Designing a minibinder against a bacterial abasic site processing protein

Target sequence: MCGRYAKEQDLDRWRDVLAIMQPIEDRTDPAAGPRYNIAPTQKAPIIYDTGNGLAAEAIRWGWAPHWAKERKMPPAINARVETVATGNFFRAIWKHRALALADGWFEWVKHPDDPKIKQPYFIKAKAGAPLFFASLCQVTQGLEQAEDDGFTIITAAADSGLLDIHDRRPVVLPPELAAEWIDPSTEPARALAIATDHGLGADAFTWYPVPKAVGSPRNQGPELIQRINDPVVSVPSQPQ

Starting binder, 76 residues: QELTPAQERLLRLYQRKADELDEEAARRRDDDDDDGDDLFDDDDDDDDDYADAAQEMKLSLYDDLYDLFDELDAEQ

Folding the sequences together gives this model.
């Protein structure tokens, strides 16, 4: 499960890198600052097609179909790429593609001798490039977001050095494929191929241990994404 | 949408597991609060740690359930 991430930079960084000629309507709060510890059920910025152009908007992280809410099932924060296109749970939003915006994400490494001991690691692009998480969303257009609105991040099996950290990872798209992902004219079969086969591999990322304080979603601040010197669990790092 | 009998059984099992996680978190919080001679105990942050851990475990639990639901659908 991929359940924590950070967005430090302003929205313009993602808009510039995405390089889409059409405008992206900024519906985010201009007073919103960096987010160092985005946790499930919090609102976080996504870019998506409204049906009348692209928008950036803070949407709740977590989505479930209405029938699942009636059964008191919690919202899904992840959708597994291996099953997302063939199952019924995500069928209603499979054609409603979005990009979650991140500078990096967190994973907890378990101690080999005691699984209750865990060390958070922060995973980011080499050279600090902005990340686009392939996502699905439901967003009601109008004056207010509906209670059922939300987004879910698509995940895949971890590859190469990322497997030393956790067995799942977000699907991270390079800018050109991120643009194609959210294009409403992109056929669903092509979208599935993008998410399955064309995400950035582990060699695009670097990772380092961070303060244990990030474990609490109430903690915020830039220190939460800073390298620490004395982790309780170490894994091999990757060269930048 | 109607769940199959197999999916209904999985849902009930996973809801019970989620309830057990909440019950365990409540027990651990009560055990730590039973430390009546802690002279430096001036915060509630440690109590929130048990609830936070339970919530994270429940999210992982339901991620597994939703994958099992989709695997059952894909086998049809």
């Amino acid at each position: 499960m991929c359940g924590r991430y950070a967005k430090e930079q302003d929205l313009d960084r993602w808009r510039d890198v995405l390089a889409i000629m059409q405008p992206i309507e900024d519906r985010t709060d201009p007073a919103a600052g960096p987010r160092y510890n985005i946790a499930p059920t919090q609102k976080a910025p996504i870019i998506y097609d409204t049906g009348n152009g692209l928008a950036a908007e803070a949407i709740r992280w977590g989505w479930a179909p209405h029938w699942a809410k009636e059964r008191k099932m919690p919202p899904a924060i992840n959708a597994r790429v291996e099953t997302v296109a063939t199952g019924n749970f995500f069928r209603a939003i499979w054609k409603h593609r979005a990009l979650a915006l991140a500078d990096g994400w967190f994973e907890w490494v378990k101690h080999p001798d005691d699984p209750k001991i865990k060390q958070p690691y922060f995973i980011k692009a080499k050279a600090g490039a902005p990340l686009f998480f392939a996502s699905l969303c439901q967003v009601t257009q109008g004056l207010e977001q509906a209670e059922d609105d939300g987004f879910t991040i698509i995940t895949a099996a971890a590859d190469s050095g990322l497997l030393d950290i956790h067995d799942r990872r977000p699907v991270v798209l390079p800018p050109e494929l991120a643009a194609e992902w959210i294009d409403p004219s992109t056929e669903p079969a092509r979208a599935l191929a993008i998410a399955t086969d064309h995400g950035l591999g582990a060699d695009a990322f670097t990772w380092y241990p961070v303060p244990k304080a990030v474990g609490s979603p109430r903690n915020q601040g830039p220190e939460l994404i800073q390298r620490i010197n004395d982790p309780v669990v170490s894994v091999p790092s990757q060269p930048q | 949408q109607e769940l199959t009998p197999a999916q209904e059984r999985l849902l009930r099992l996973y809801q019970r597991k989620a309830d057990e996680l909440d019950e365990e978190a409540a027990r651990r919080r009560d055990d730590d609060d039973d430390d009546g001679d802690d002279l430096f105990d001036d915060d509630d942050d440690d109590d929130d740690d048990y609830a936070d851990a339970a919530q994270e475990m429940k999210l992982s639990l339901y991620d597994d359930l939703y994958d099992l639901f989709d695997e059952l659908d894909a086998e049809q």

The site combines target arginines (R4, R71, R80, R218), nonpolar side chains (M1, P40, W67, M73, I77, F89) and exposed backbone around P74 to N78. The binder meets it mainly with its second helix, helped by its first helix and an acidic loop. All structures and binding effects here come from computation, and none has been measured. Each variant changes the baseline, the best binder so far, and numbered positions always refer to the binder.

Problem: What happens with E to D at position 8, D to Y at position 48 and D to Q at position 73?

Solution: Predicted affinity is far lower, and the variant cannot be placed reliably. In the baseline, E8 and D48 form salt bridges with the target's R71 and R218, while D73 hydrogen-bonds to its N88. All these anchors are altered together, so none can be blamed alone.

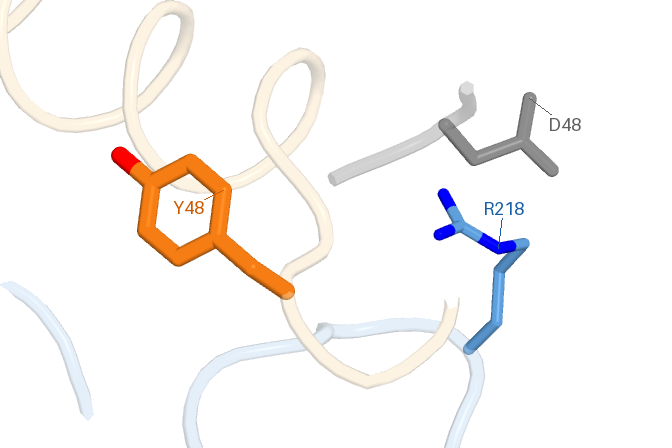
D to Y at position 48 beside target R218, with the variant laid onto the earlier pose (old side chain gray, new orange, target residues blue). Only one of the repeated predictions is pictured each time, with dashes for its possible hydrogen bonds; only those that persist from model to model count as bonds in the text.

Problem: How does the binder fare with E to Y at position 56 and D to Y at position 70?

Solution: This is a predicted loss. Position 56 trades a salt bridge with target R4 for contact with W108. Position 70 leaves the target's T83, G87 and F89 backbone to lie against the F89 and F90 rings and hydrogen-bond to the N78 backbone. Binder D64 also loses target R80, suggesting that the added bulk shifts the helix.

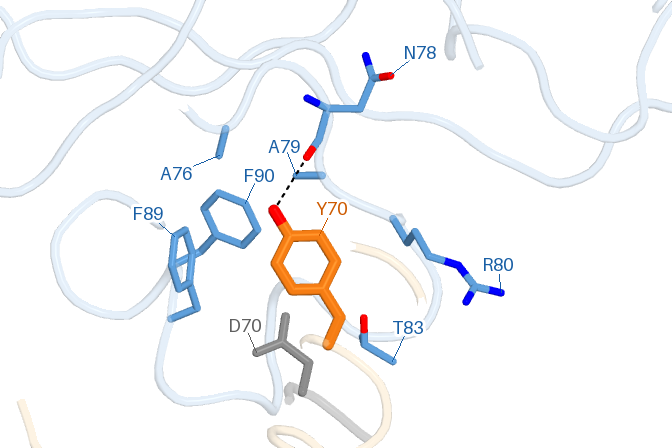
D to Y at position 70, with target N78, T83, F89 and F90.

Problem: What follows from D to P at position 48, D to S at position 70 and S to P at position 60?

Solution: A large predicted loss follows, with no dependable binding geometry. Proline cannot keep the salt bridge to target R218, and at position 60, beside target M1, it probably disrupts the second helix. Serine may be too short to reach the target's F89 backbone.

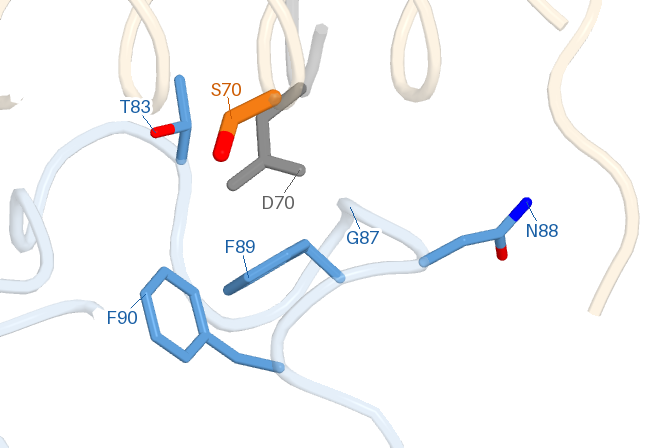
D to S at position 70, with target T83, G87 and F89.

Problem: What about D to W at position 49, F to S at position 69 and E to D at position 71?

Solution: Predicted affinity falls sharply, and the binder's placement is uncertain. D49 pairs with target R218 in the baseline and F69 rests against M73, so a charge and a nonpolar contact are removed together. Binder E71 only grazes target T83 and seems a less likely cause.

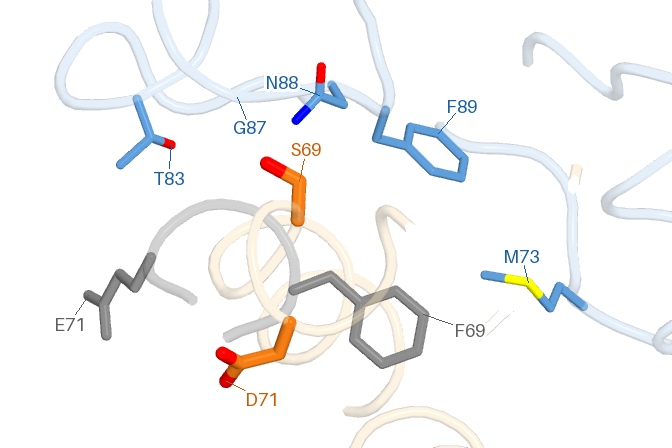
F to S at position 69 and E to D at position 71, with target M73, T83 and F89.

Problem: What comes of D to E at position 48, L to I at position 59 and D to N at position 67?

Solution: Predicted affinity is higher, and this becomes the baseline. E48 keeps the salt bridge with target R218. The branched I59 stays against target P40 and exchanges M1 for I77, perhaps a snugger nonpolar fit. N67 still touches target R80 but gives up that salt bridge and a hydrogen bond to T83. Which change helps is unresolved.

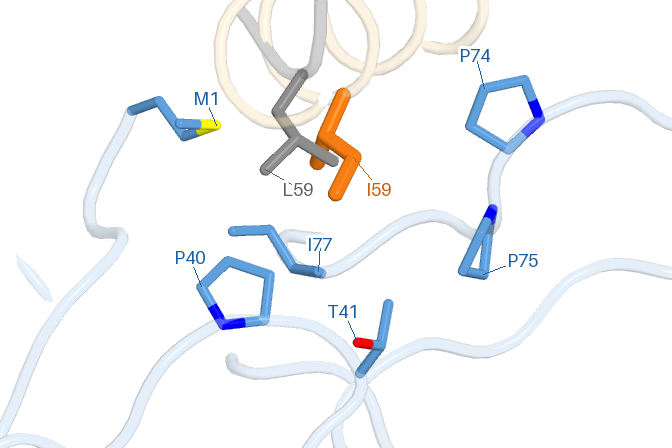
L to I at position 59, with target M1, P40 and I77.

Problem: What is the effect of Q to E at position 1 and D to E at position 42?

Solution: The result is a predicted gain, and both changes carry forward. Position 1 loses its hold on target W67, and position 42 has no lasting contact before or after. Elsewhere binder D63 regains a salt bridge with target R80, but the contacts offer no clear explanation.

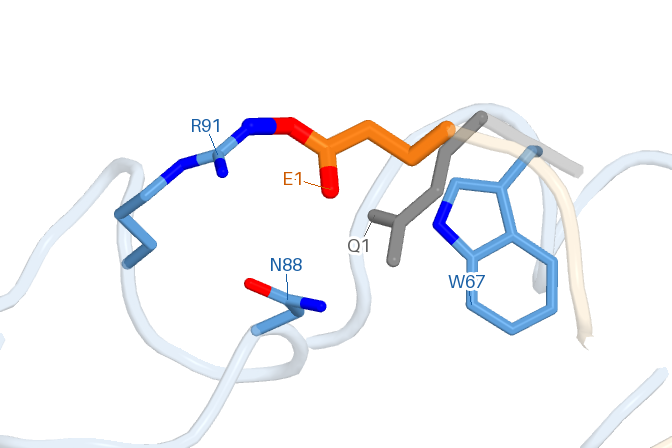
Q to E at position 1, with target W67, N88 and R91.

Problem: How do Q to S at position 55, D to Y at position 70 and E to L at position 71 perform?

Solution: They bring a large predicted loss and no trustworthy pose. Positions 55 and 71 make little or no contact in the baseline, whereas D70 hydrogen-bonds to the target's F89 backbone. Every replacement of D70 has accompanied a loss, suggesting that a compact carboxylate suits this loop, though none is tested alone.

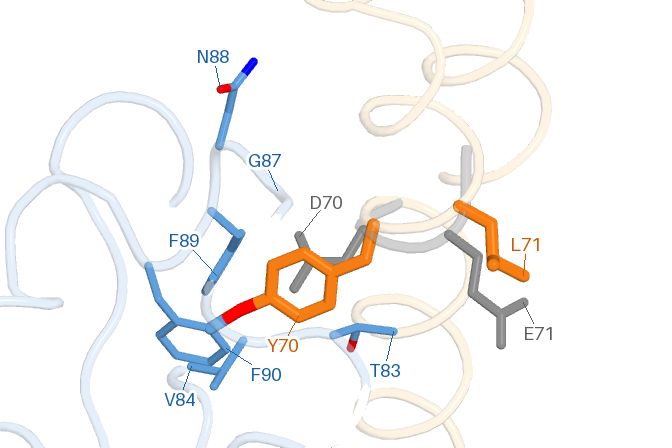
D to Y at position 70 and E to L at position 71, with target T83, G87 and F89.

Problem: What results from G to D at position 36, D to E at position 38 and D to T at position 63?

Solution: Predicted affinity rises, giving a new baseline. Neither loop position holds the target before or after. Position 63 gives up its salt bridge with target R80, but threonine nestles against M1, I77 and N78 and hydrogen-bonds to the I77 backbone. Binder N67 also gains a hydrogen bond to the target's N78 backbone. Threonine's pairing of methyl and hydroxyl plausibly suits this partly nonpolar spot, although the loop changes may contribute.

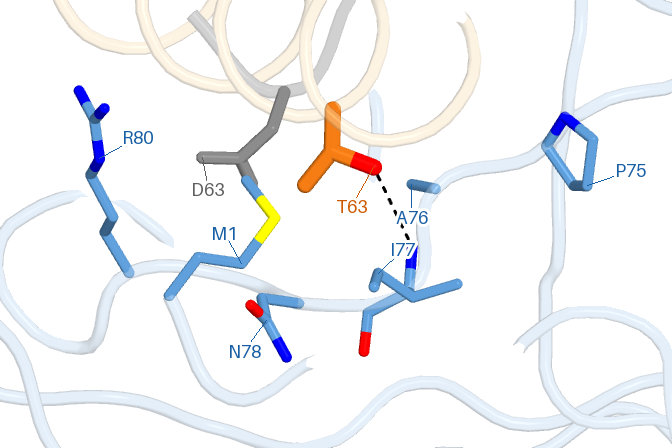
D to T at position 63, with target M1, I77, N78 and R80.

Problem: What happens with E to M at position 1, D to E at position 64 and F to W at position 69?

Solution: Predicted affinity is about the same, so the baseline stays. The new methionine leans on target W67, and the tryptophan turns glancing contacts into fuller ones with W67, M73 and F89. Position 64 loses its salt bridge with target R80. The extra nonpolar contact brings no net benefit.

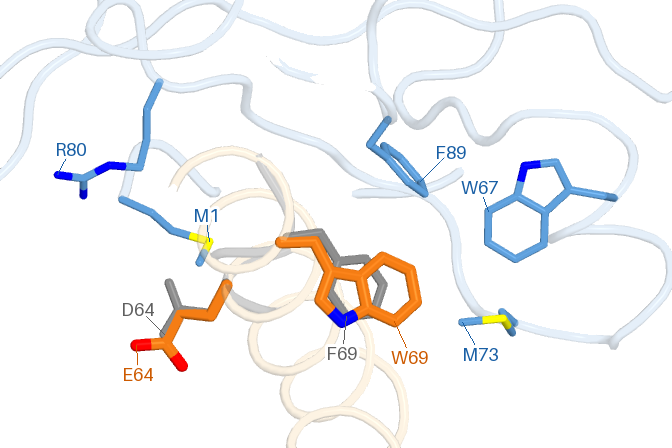
F to W at position 69 and D to E at position 64, with target W67, M73, R80 and F89.

Problem: What about D to H at position 49, Y to Q at position 66 and A to F at position 74?

Solution: Predicted affinity is much lower. Binder Y66 lies among target M73, P74, A76 and F89 and hydrogen-bonds to the P74 backbone, while glutamine reaches only F89 and F90. H49 loses target R218, F74 finds no partner, and binder T63 lets go of target I77. Losing the aromatic ring, the loop charge or both probably explains the drop.

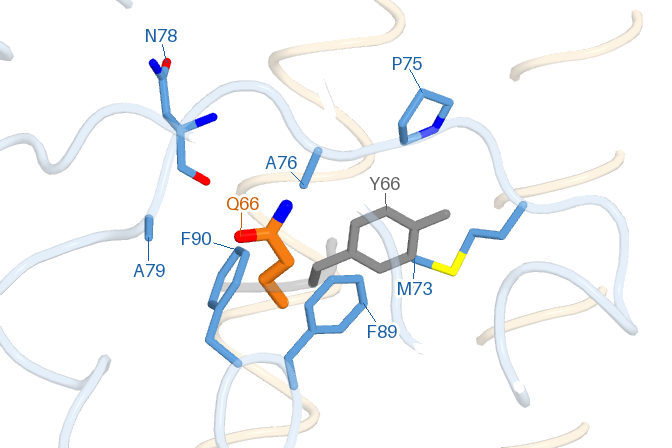
Y to Q at position 66, with target M73, A76, F89 and F90.

Problem: How does the binder respond to E to M at position 1, Q to K at position 7 and D to A at position 41?

Solution: Predicted affinity hardly moves. Methionine settles against target W67, which glutamate only brushes. K7 comes just within reach of target N88, and position 41 remains without a partner.

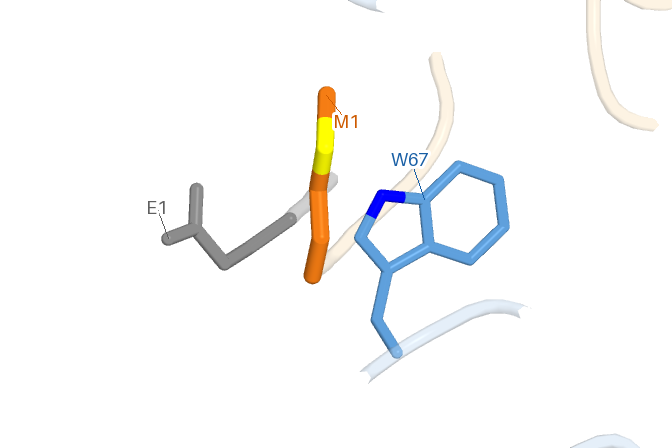
E to M at position 1, with target W67.

Problem: What follows from E to M at position 1, D to K at position 45 and A to H at position 53?

Solution: There is no clear predicted change. Methionine now meets target W67 and N88. Positions 45 and 53 have no stable contacts either way, which may be why even a charge reversal is tolerated.

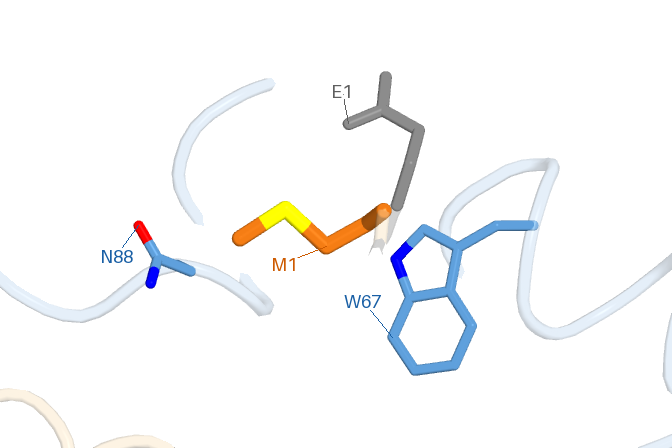
E to M at position 1, with target W67 and N88.

Problem: What do E to M at position 1 and D to E at position 64 do as a pair?

Solution: Predicted affinity stays level. Methionine touches target W67 and N88, while the longer acid again misses R80. Either both effects are small or they cancel.

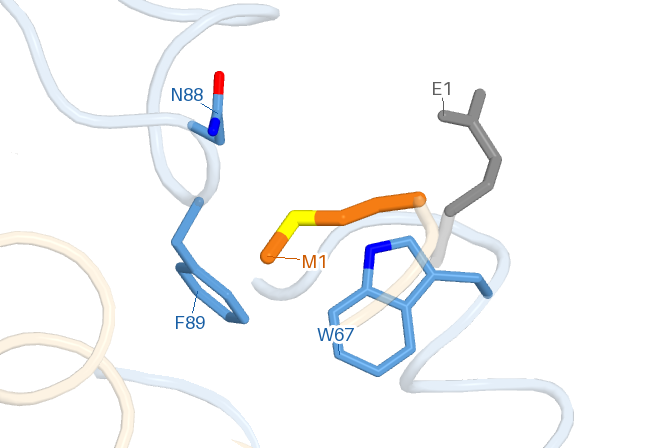
E to M at position 1, with target W67, N88 and F89.

Problem: What comes of E to K at position 1, E to L at position 56 and D to N at position 64?

Solution: The prediction is essentially unchanged. K1 has no lasting contact, and N64 only skims target M1 and R80. L56 gives up the salt bridge with target R4 but keeps P40 and adds P217. These salt bridges therefore seem dispensable, with nonpolar contact perhaps compensating.

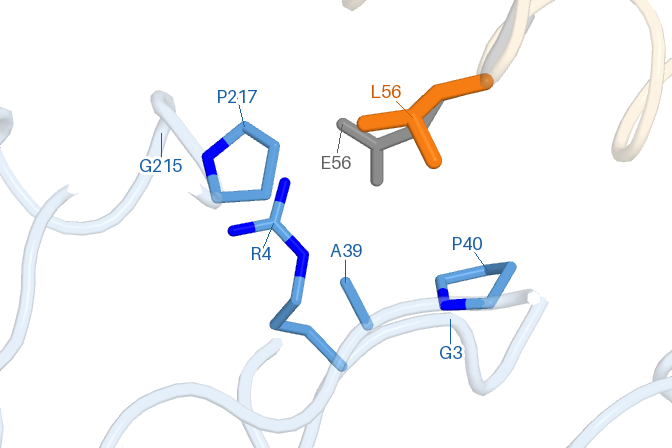
E to L at position 56, with target R4, P40 and P217.

Problem: What is the effect of E to M at position 1 and L to D at position 39?

Solution: There is neither a predicted gain nor a loss. Position 39 stays out of contact, so methionine's renewed contact with target W67 and N88 appears to be worth little.

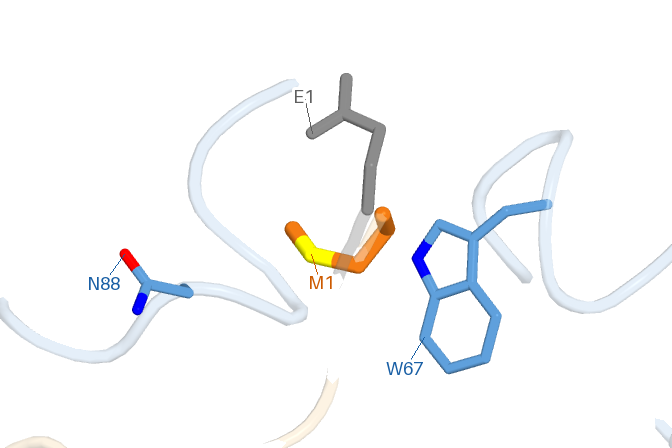
E to M at position 1, with target W67 and N88.

Problem: How do E to D at position 8, E to K at position 56 and F to Y at position 69 fare?

Solution: The predicted loss is large. The shorter D8 no longer reaches target R71. K56 loses target R4 and P40 and touches P217, while Y69 grazes W67 and F89 as phenylalanine does. Since leucine is tolerated at position 56, the likelier causes are a positive charge near R4, the broken R71 bridge, or both.

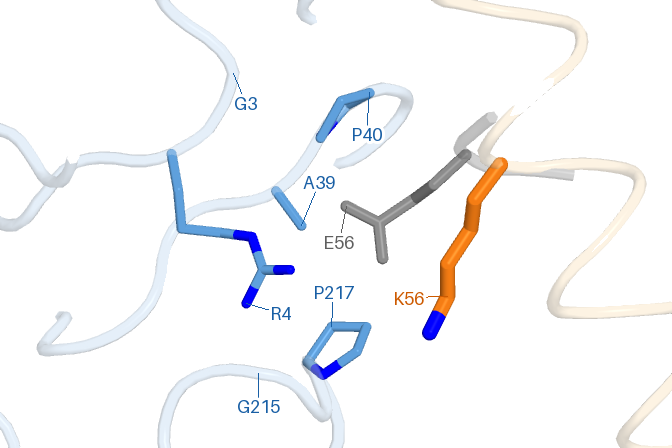
E to K at position 56, with target R4, P40 and P217.

The best design overall is the baseline established by the variant introducing T63. It carries E1, D36, E38, E42, E48, I59, T63 and N67, with a confidently modelled interface and far higher predicted affinity than the start.

Final binder: EELTPAQERLLRLYQRKADELDEEAARRRDDDDDDDDELFDEDDDDDEDYADAAQEMKISLYTDLYNLFDELDAEQ

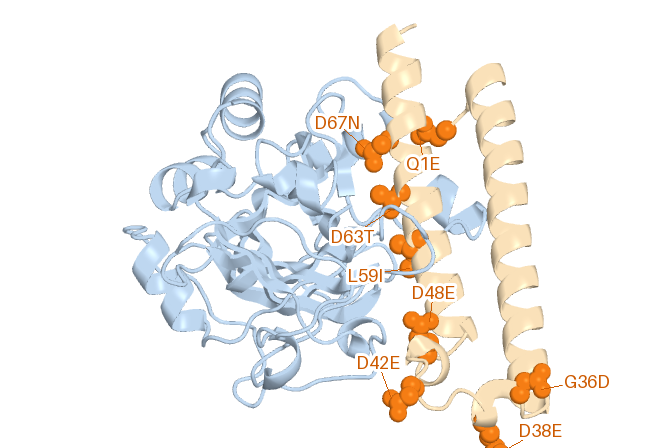
The whole final complex, with the target pale blue, the binder pale orange and side chains that differ from the start as orange spheres.

The predictions favor a second helix with a nonpolar and hydrogen-bonding center. It has I59 against target P40 and I77, aromatic Y62 and Y66 beside target M73 and P74, and small, neutral T63 and N67 bonding to the target backbone at I77, N78 and R80. Farther along, compact acids at positions 70 and 73 engage the target's N88 and F89 loop.

Around that center, they favor glutamate at position 8 for target R71 and acids at positions 48, 49 and 52 near target R218. Positions 1 and 64 are forgiving, and position 56 accepts glutamate or leucine. Although changes are only tested in combination, the predicted losses argue against proline in the second helix, tyrosine or serine at position 70, lysine at position 56, shortening E8, removing the Y66 ring and stripping the acids that face target R218.